A loop lysine, flanked by an asparagine and a histidine, is the most distinctive residue of this site on desulfoferrodoxin. The binder is a nanobody, and each chain is numbered sequentially, without an antibody numbering scheme. All structures and effects on binding described here are computed predictions, not laboratory measurements.

Target sequence: MKELKFKKCMICGTVVEVLEGNGKLICCGQEMTELVPNSVDASFEKHVPTYEVEGNNIRAKVNHVMESDHYIEWIIVQTEKQVYKVNLKPGDVPELVAPYEKGSIIYAYCNKHGVWKKEVE

Starting nanobody: QVQLVETGGGLVQPGGSLRLSCTASGFSFSEKDMNWVRQAPGKGLEWLSSIYSDGDGTLYADSVKGRFTISRDNAKNTLYLQMNSLQPDDTAVYFCAKLPHSRYDKDPVYWGQGTQVTVSS

In silico complex, binder last:
Amino acid sequence: MKELKFKKCMICGTVVEVLEGNGKLICCGQEMTELVPNSVDASFEKHVPTYEVEGNNIRAKVNHVMESDHYIEWIIVQTEKQVYKVNLKPGDVPELVAPYEKGSIIYAYCNKHGVWKKEVE
Amino acid sequence: QVQLVETGGGLVQPGGSLRLSCTASGFSFSEKDMNWVRQAPGKGLEWLSSIYSDGDGTLYADSVKGRFTISRDNAKNTLYLQMNSLQPDDTAVYFCAKLPHSRYDKDPVYWGQGTQVTVSS
């Protein structure tokens, strides 16, 4: 299963998902920066998603603050054929319920600390 | 009144080093992520590095990774950029900046006036 790829413009804050291709993406006159999961030197326990199996579903969670200037902006669960996404606002509970599939990947994006991932076993 | 004042620029020979400083006033510096951005003659802006408000996380553009080091001293409201192994392509005006980091970030964008760095034999 191909992992999702994300890029960010470090000038204006635009974040994109690259659905296909390896082209150079330019924003604000410069090449966008790849958001490599789990690469930022920050608290793993506050950023790496966790999950619990609930029947035929998982409940993905992130143990993170949800403040106006520091929060999880979205959570994604990627299965073999489908992508489930929740968009979050400050004050929301950072959770996503999706079907359970072994080998799924959970992604979370922190506006300050980038993208983090966890594989579902 | 918000101010960002860069100092430490100047003329340096290839292979040399400089340390830039940026003194902040008029906002809660310790609570904000800060950035260095440069603009070479006749070119667009180029983001170089970011440092999170807690000082534990940093990001670098590939063009400067391993040569430049961002740091901050929240007690002095000062941002730093240590630049090593400078080359002529590093010639630019260097700005410190507070840039947007989410679509829910309502804080204003702030830019310094810039400091000139010239790398020439």
């Amino acid at each position: 299963m191909k992992e999702l790829k994300f890029k960010k413009c470090m000038i204006c804050g635009t974040v994109v998902e690259v659905l296909e291709g390896n082209g150079k993406l330019i924003c604000c006159g410069q090449e966008m920066t790849e958001l490599v999961p789990n690469s930022v030197d920050a608290s793993f326990e506050k950023h790496v998603p966790t999950y619990e199996v609930e029947g035929n579903n998982i409940r993905a969670k992130v143990n993170h603050v949800m403040e106006s200037d520091h929060y999880i902006e979205w959570i994604i669960v990627q299965t073999e054929k489908q992508v489930y996404k929740v968009n979050l606002k400050p004050g929301d509970v950072p959770e996503l319920v999706a079907p359970y599939e072994k080998g799924s990947i959970i992604y979370a994006y922190c506006n300050k600390h980038g993208v983090w991932k966890k594989e579902v076993e | 009144q918000v101010q960002l004042v860069e100092t430490g620029g100047g003329l340096v020979q290839p292979g040399g080093s400089l340390r830039l400083s940026c003194t902040a006033s008029g906002f809660s510096f310790s609570e904000k992520d800060m950035n260095w951005v440069r603009q070479a003659p006749g070119k667009g802006l180029e983001w170089l590095s970011s440092i999170y408000s807690d000082g534990d996380g940093t990001l670098y553009a590939d063009s400067v990774k391993g040569r430049f080091t961002i740091s901050r001293d929240n007690a002095k409201n000062t941002l730093y950029l240590q630049m090593n192994s400078l080359q002529p392509d590093d010639t630019a005006v260097y700005f410190c900046a507070k840039l947007p980091h989410s679509r829910y970030d309502k804080d204003p964008v702030y830019w310094g006036q810039g400091t000139q760095v010239t790398v020439s034999s």

In the starting design, Asp33 of CDR1 and Tyr52 and Ser53 of CDR2 gather around that lysine, target Lys112. Framework Val37 and Trp47, with Leu99 and Pro100 of CDR3, cover the target loop from Met10 to Cys12, while the middle of CDR3 reaches target Tyr71. This design serves as the current lead until a variant outranks it.

Y104M replaces a CDR3 tyrosine that rests against target Tyr71, Lys89 and Pro90. The variant is predicted to bind on par with the current lead. Methionine finds no lasting contact, which suggests that the aromatic ring contributes less than its position implies.

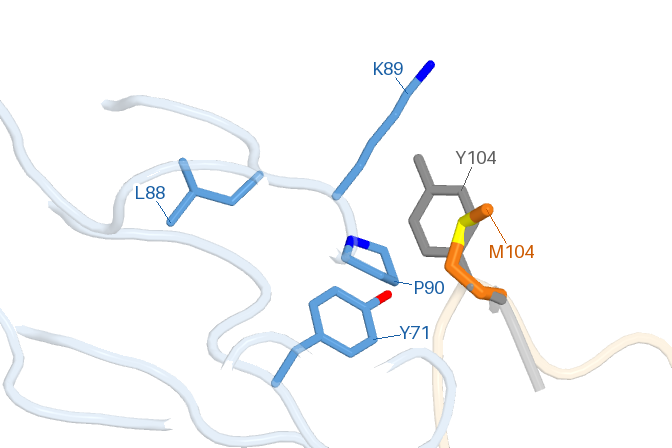
Y104M near target Tyr71, Leu88, Lys89 and Pro90, with the old side chain in gray, the new one in orange and target residues in blue. Dashes in these pictures mark polar contacts in a single prediction; the description keeps to bonds found in a majority of the models.

D33G removes the CDR1 aspartate that lies against target Lys112 and forms a salt bridge with it. The nanobody carrying it underperforms the current lead in modelled binding. Glycine has no stable contact, and a new hydrogen bond from binder Tyr52 to the backbone of target His113 does not make up the difference. The lost charge pair is the likely cause, though a more flexible CDR1 may contribute.

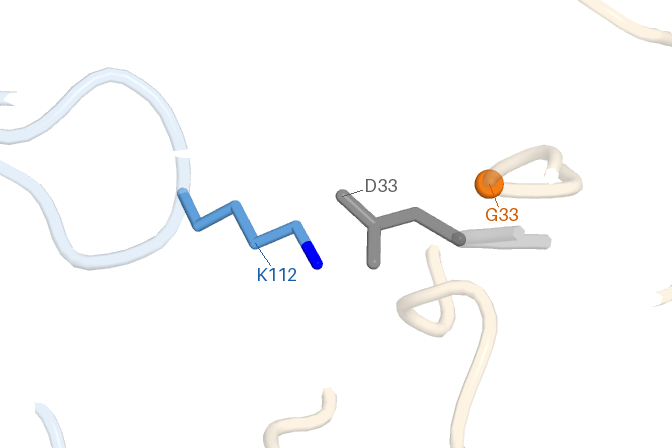
D33G beside target Lys112.

D54Q exchanges a CDR2 aspartate that grazes target His113 for a longer, neutral amide. Its predicted effect is affinity-neutral. Glutamine does not settle against the target, so neither the charge nor that glancing contact appears necessary in this design.

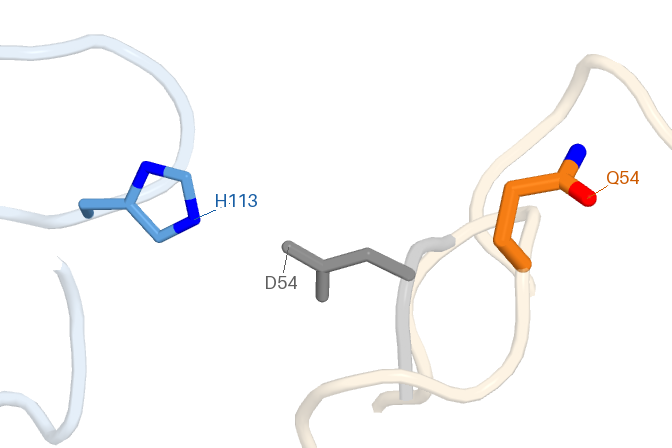
D54Q beside target His113.

R103Q takes the positive charge from a CDR3 position in marginal contact with target Glu73 and Asn87. This variant is expected to bind about as well as the current lead. The glutamine has no regular partner. Arginine near glutamate can look like a useful charge pair, but here the two probably meet too loosely to matter.

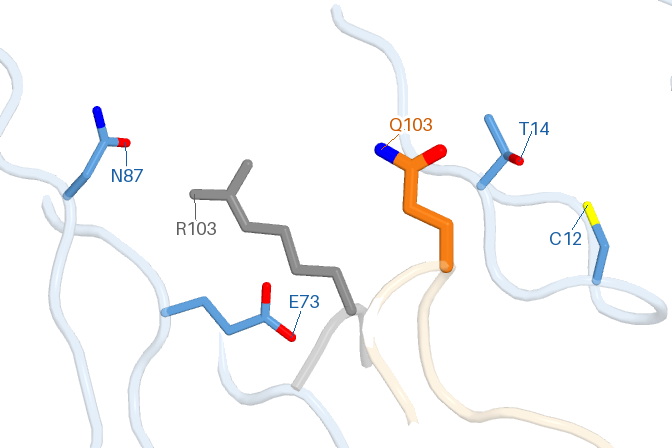
R103Q with target Cys12, Thr14, Glu73 and Asn87.

E31L puts leucine in place of a CDR1 glutamate that brushes target Asp69 and Lys112. With this substitution, the nanobody matches the current lead in predicted binding. Leucine only skims target Asp69, and it seems to find no nonpolar surface to cover at this edge of the interface.

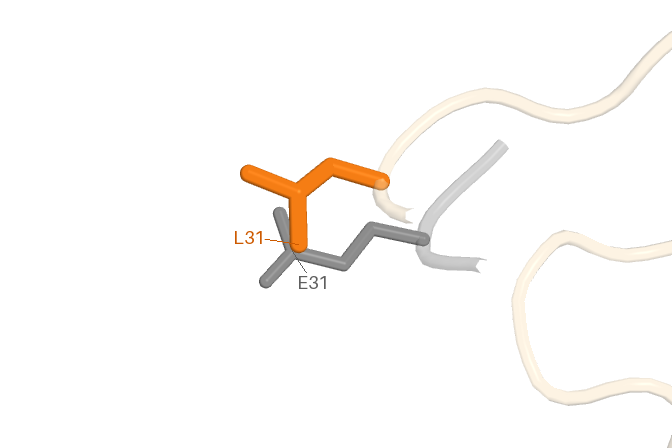
E31L, with no target residue close enough to be drawn.

L99Q introduces an amide at the base of CDR3, where leucine sits against target Ile11. The substitution is computed to be affinity-reducing. Glutamine makes only faint contact with target Met10 and Ile11, and binder Pro100 loses its packing against target Cys12. A polar group is probably a poor partner for this hydrophobic loop, and the loosening appears to spread to the next residue.

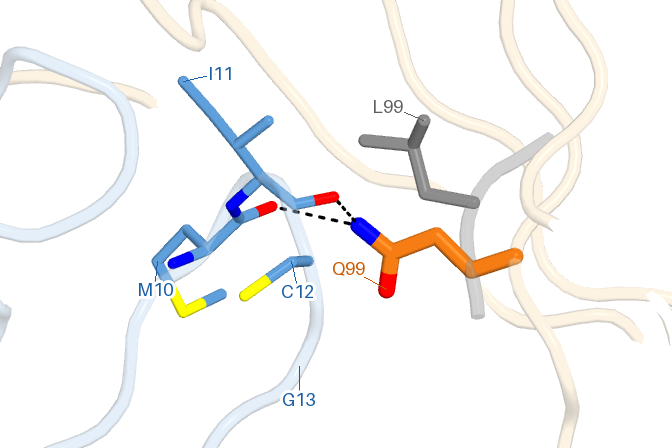
L99Q with target Met10, Ile11, Cys12 and Gly13.

S50E places a larger, acidic side chain at a CDR2 position where serine just reaches target Met10. The variant is predicted to show much the same binding as the current lead. Glutamate keeps the same light contact, so there seems to be room for it but little for its charge to gain.

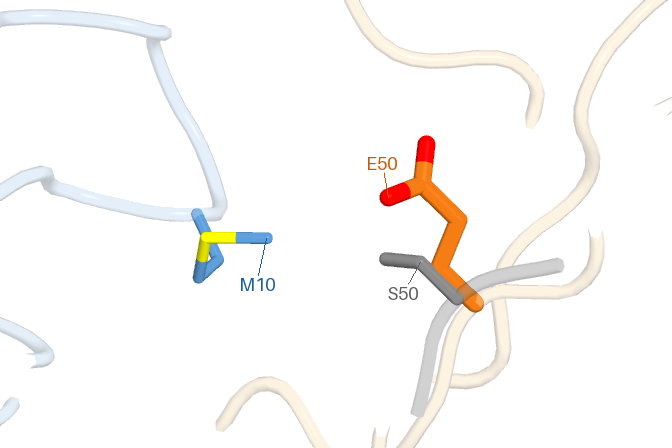
S50E beside target Met10.

Y104V swaps the CDR3 tyrosine lying on target Tyr71, Lys89 and Pro90 for a small, branched residue. The resulting nanobody is level with the current lead in modelled binding. Valine still meets target Tyr71 and Pro90 but no longer Lys89. Together with the methionine variant, this suggests that the extent of side-chain packing here has little influence.

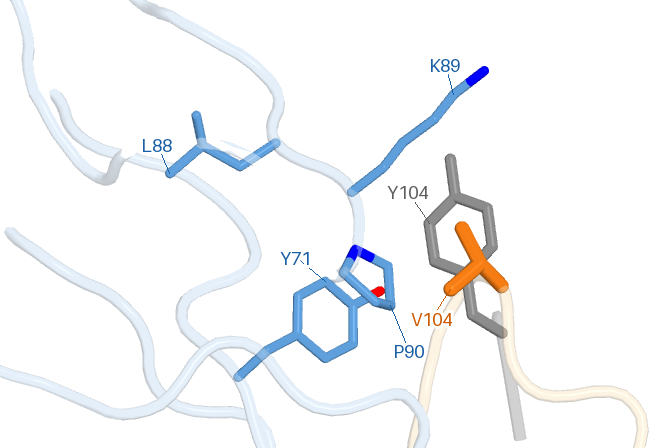
Y104V with target Tyr71, Leu88, Lys89 and Pro90.

L99R brings a long, positively charged side chain to the CDR3 position where leucine contacts target Ile11. The prediction classes it as affinity-reducing. Arginine gives up that packing and lies near the like charge of target Lys8. Elsewhere, binder Asn35 gains a hydrogen bond to the backbone of target Met10 and binder Trp111 meets target Ile11, without offsetting the loss. Repulsion may play a part, but the simplest explanation covering both arginine and glutamine is the missing hydrophobic contact.

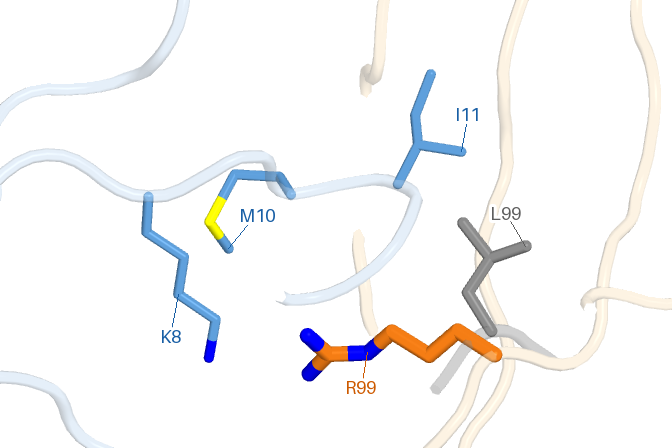
L99R with target Lys8, Met10 and Ile11.

S102G strips the side chain from a CDR3 serine that lies against target Tyr71 and Asn111. The variant is predicted to bind more strongly than the current lead, and it takes over that role. Glycine itself only grazes target Tyr71, Glu73 and Asn111. However, binder Arg103 and Tyr104 now make backbone hydrogen bonds to target Tyr71, and binder Leu59 settles onto target Val40. Glycine's small size and conformational freedom probably let the neighbouring main chain approach the target in a better geometry.

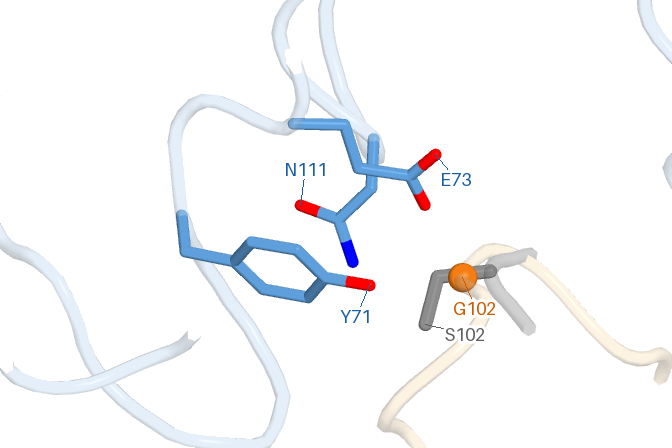
S102G with target Tyr71, Glu73 and Asn111.

Y52F, made with S102G in place, removes the hydroxyl from a CDR2 tyrosine that lies along target Lys112 and His113 and hydrogen-bonds to the lysine's backbone. The nanobody carrying it outperforms the current lead in modelled binding, and the substitution is carried forward. Phenylalanine keeps the packing against both residues without the hydrogen bond. The ring seems to be the useful part, while the hydroxyl may not have repaid the cost of shedding its water.

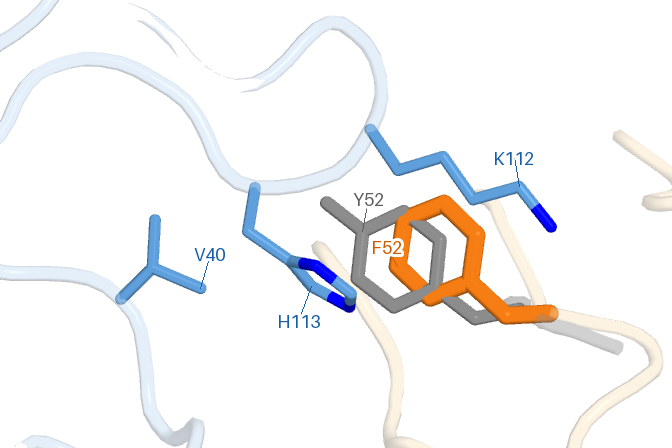
Y52F with target Val40, Lys112 and His113.

G55D adds an acidic side chain to a CDR2 glycine that has no regular contact with the target. Against the current lead, now Y52F+S102G, it is computed to be affinity-neutral. Aspartate brushes target Ala42 and His113, while backbone hydrogen bonds from binder Asp56 to target His113 and from binder Arg103 to target Glu73 disappear. The contacts do not explain why these losses carry no evident cost.

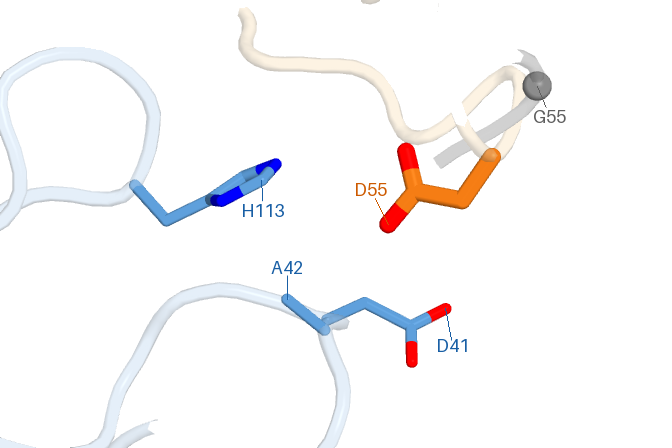
G55D with target Asp41, Ala42 and His113.

D54L makes a hydrophobic residue of the CDR2 aspartate, which in the current lead lightly touches target His70. This variant is expected to bind more weakly than the current lead. Leucine finds no stable partner, and the backbone hydrogen bond from binder Asp56 to target His113 is lost. Since glutamine is tolerated here in the starting design, the loop may need polarity more than charge. That reading is tentative, and the lost bond is not enough to explain the result, because G55D loses it too.

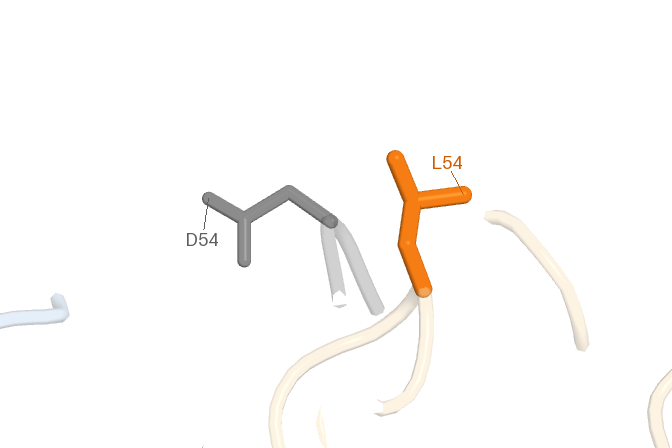
D54L, with the old binder overlaid on the new pose and no target residue close enough to be drawn.

L59D puts a carboxylate where a CDR2 leucine rests on target Val40. Carrying this substitution, the nanobody falls behind the current lead in predicted binding. Aspartate only skims target Met10 and Val40, and the backbone hydrogen bonds from binder Asp56 to target His113 and from binder Arg103 to target Glu73 are lost. Binder Phe52 picks up target Val40 and binder Asp105 meets target Asp69, but these do not compensate. A short, charged side chain is probably ill suited to covering valine.

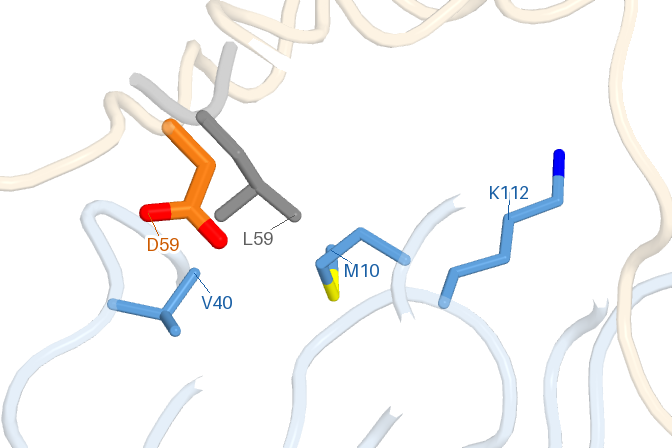
L59D with target Met10, Val40 and Lys112.

S28T adds a methyl group to a CDR1 serine that does not engage the target. The modelled effect is affinity-neutral. Threonine likewise stays out of contact, which probably accounts for the result. A salt bridge appears between binder Asp54 and target Lys112, with no evident benefit.

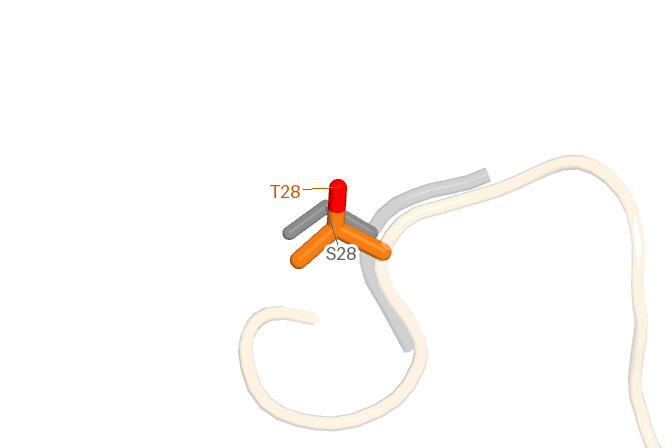
S28T, with no target residue near enough to be drawn.

E31D shortens a CDR1 glutamate that has no persistent target contact in the current lead. The variant is predicted to bind comparably to that lead and is not carried forward. Aspartate also lacks a partner, consistent with a peripheral position that accepts leucine as well.

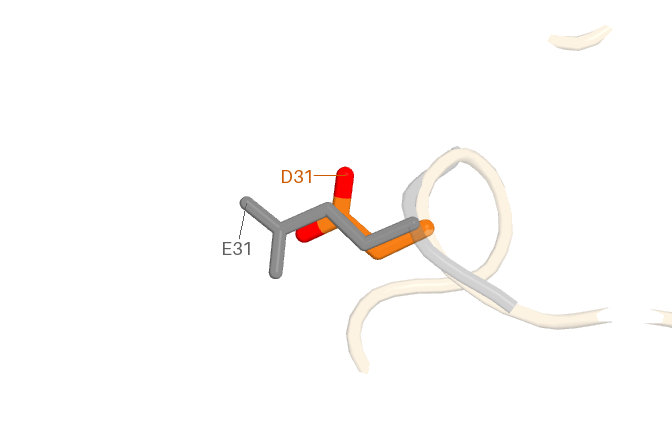
E31D, with no target residue near enough to be drawn.

The best design overall is Y52F+S102G, which ranks far above the starting nanobody in predicted binding and has a confidently modelled interface.

Final nanobody: QVQLVETGGGLVQPGGSLRLSCTASGFSFSEKDMNWVRQAPGKGLEWLSSIFSDGDGTLYADSVKGRFTISRDNAKNTLYLQMNSLQPDDTAVYFCAKLPHGRYDKDPVYWGQGTQVTVSS

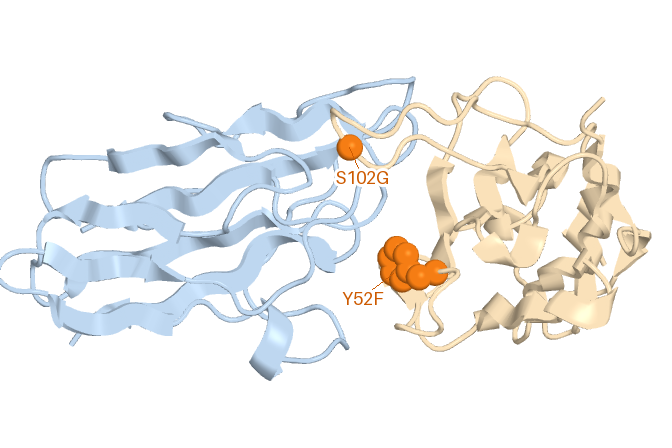
The whole final complex, with the target in pale blue, the binder in pale orange and the side chains that differ from the start as orange spheres.

The predictions favor a binder that meets target Lys112 with both an acid and an aromatic ring. Binder Asp33 supplies the salt bridge, and phenylalanine is preferred to tyrosine at position 52 for lying along target Lys112 and His113. They also favor hydrophobic cover for the target's nonpolar loop residues, with binder Leu99 on Ile11 and binder Leu59 on Val40. Framework Val37, Leu45 and Trp111 also surround target Ile11, while binder Trp47 covers target Met10 and binder Pro100 covers target Cys12, although no variant tests these positions.

Near target Tyr71 and Glu73, the main chain appears to matter more than the side chains. Glycine is favored at binder position 102, probably because it lets positions 103 and 104 form backbone hydrogen bonds, and those positions accept the replacements tried in the starting design. The substitutions at binder positions 28, 31, 50 and 55 leave predicted binding about the same. The changes the predictions disfavor are removing the side chain at 33, placing a polar or positive residue at 99, putting an acid at 59, and replacing the polar residue at 54 with leucine.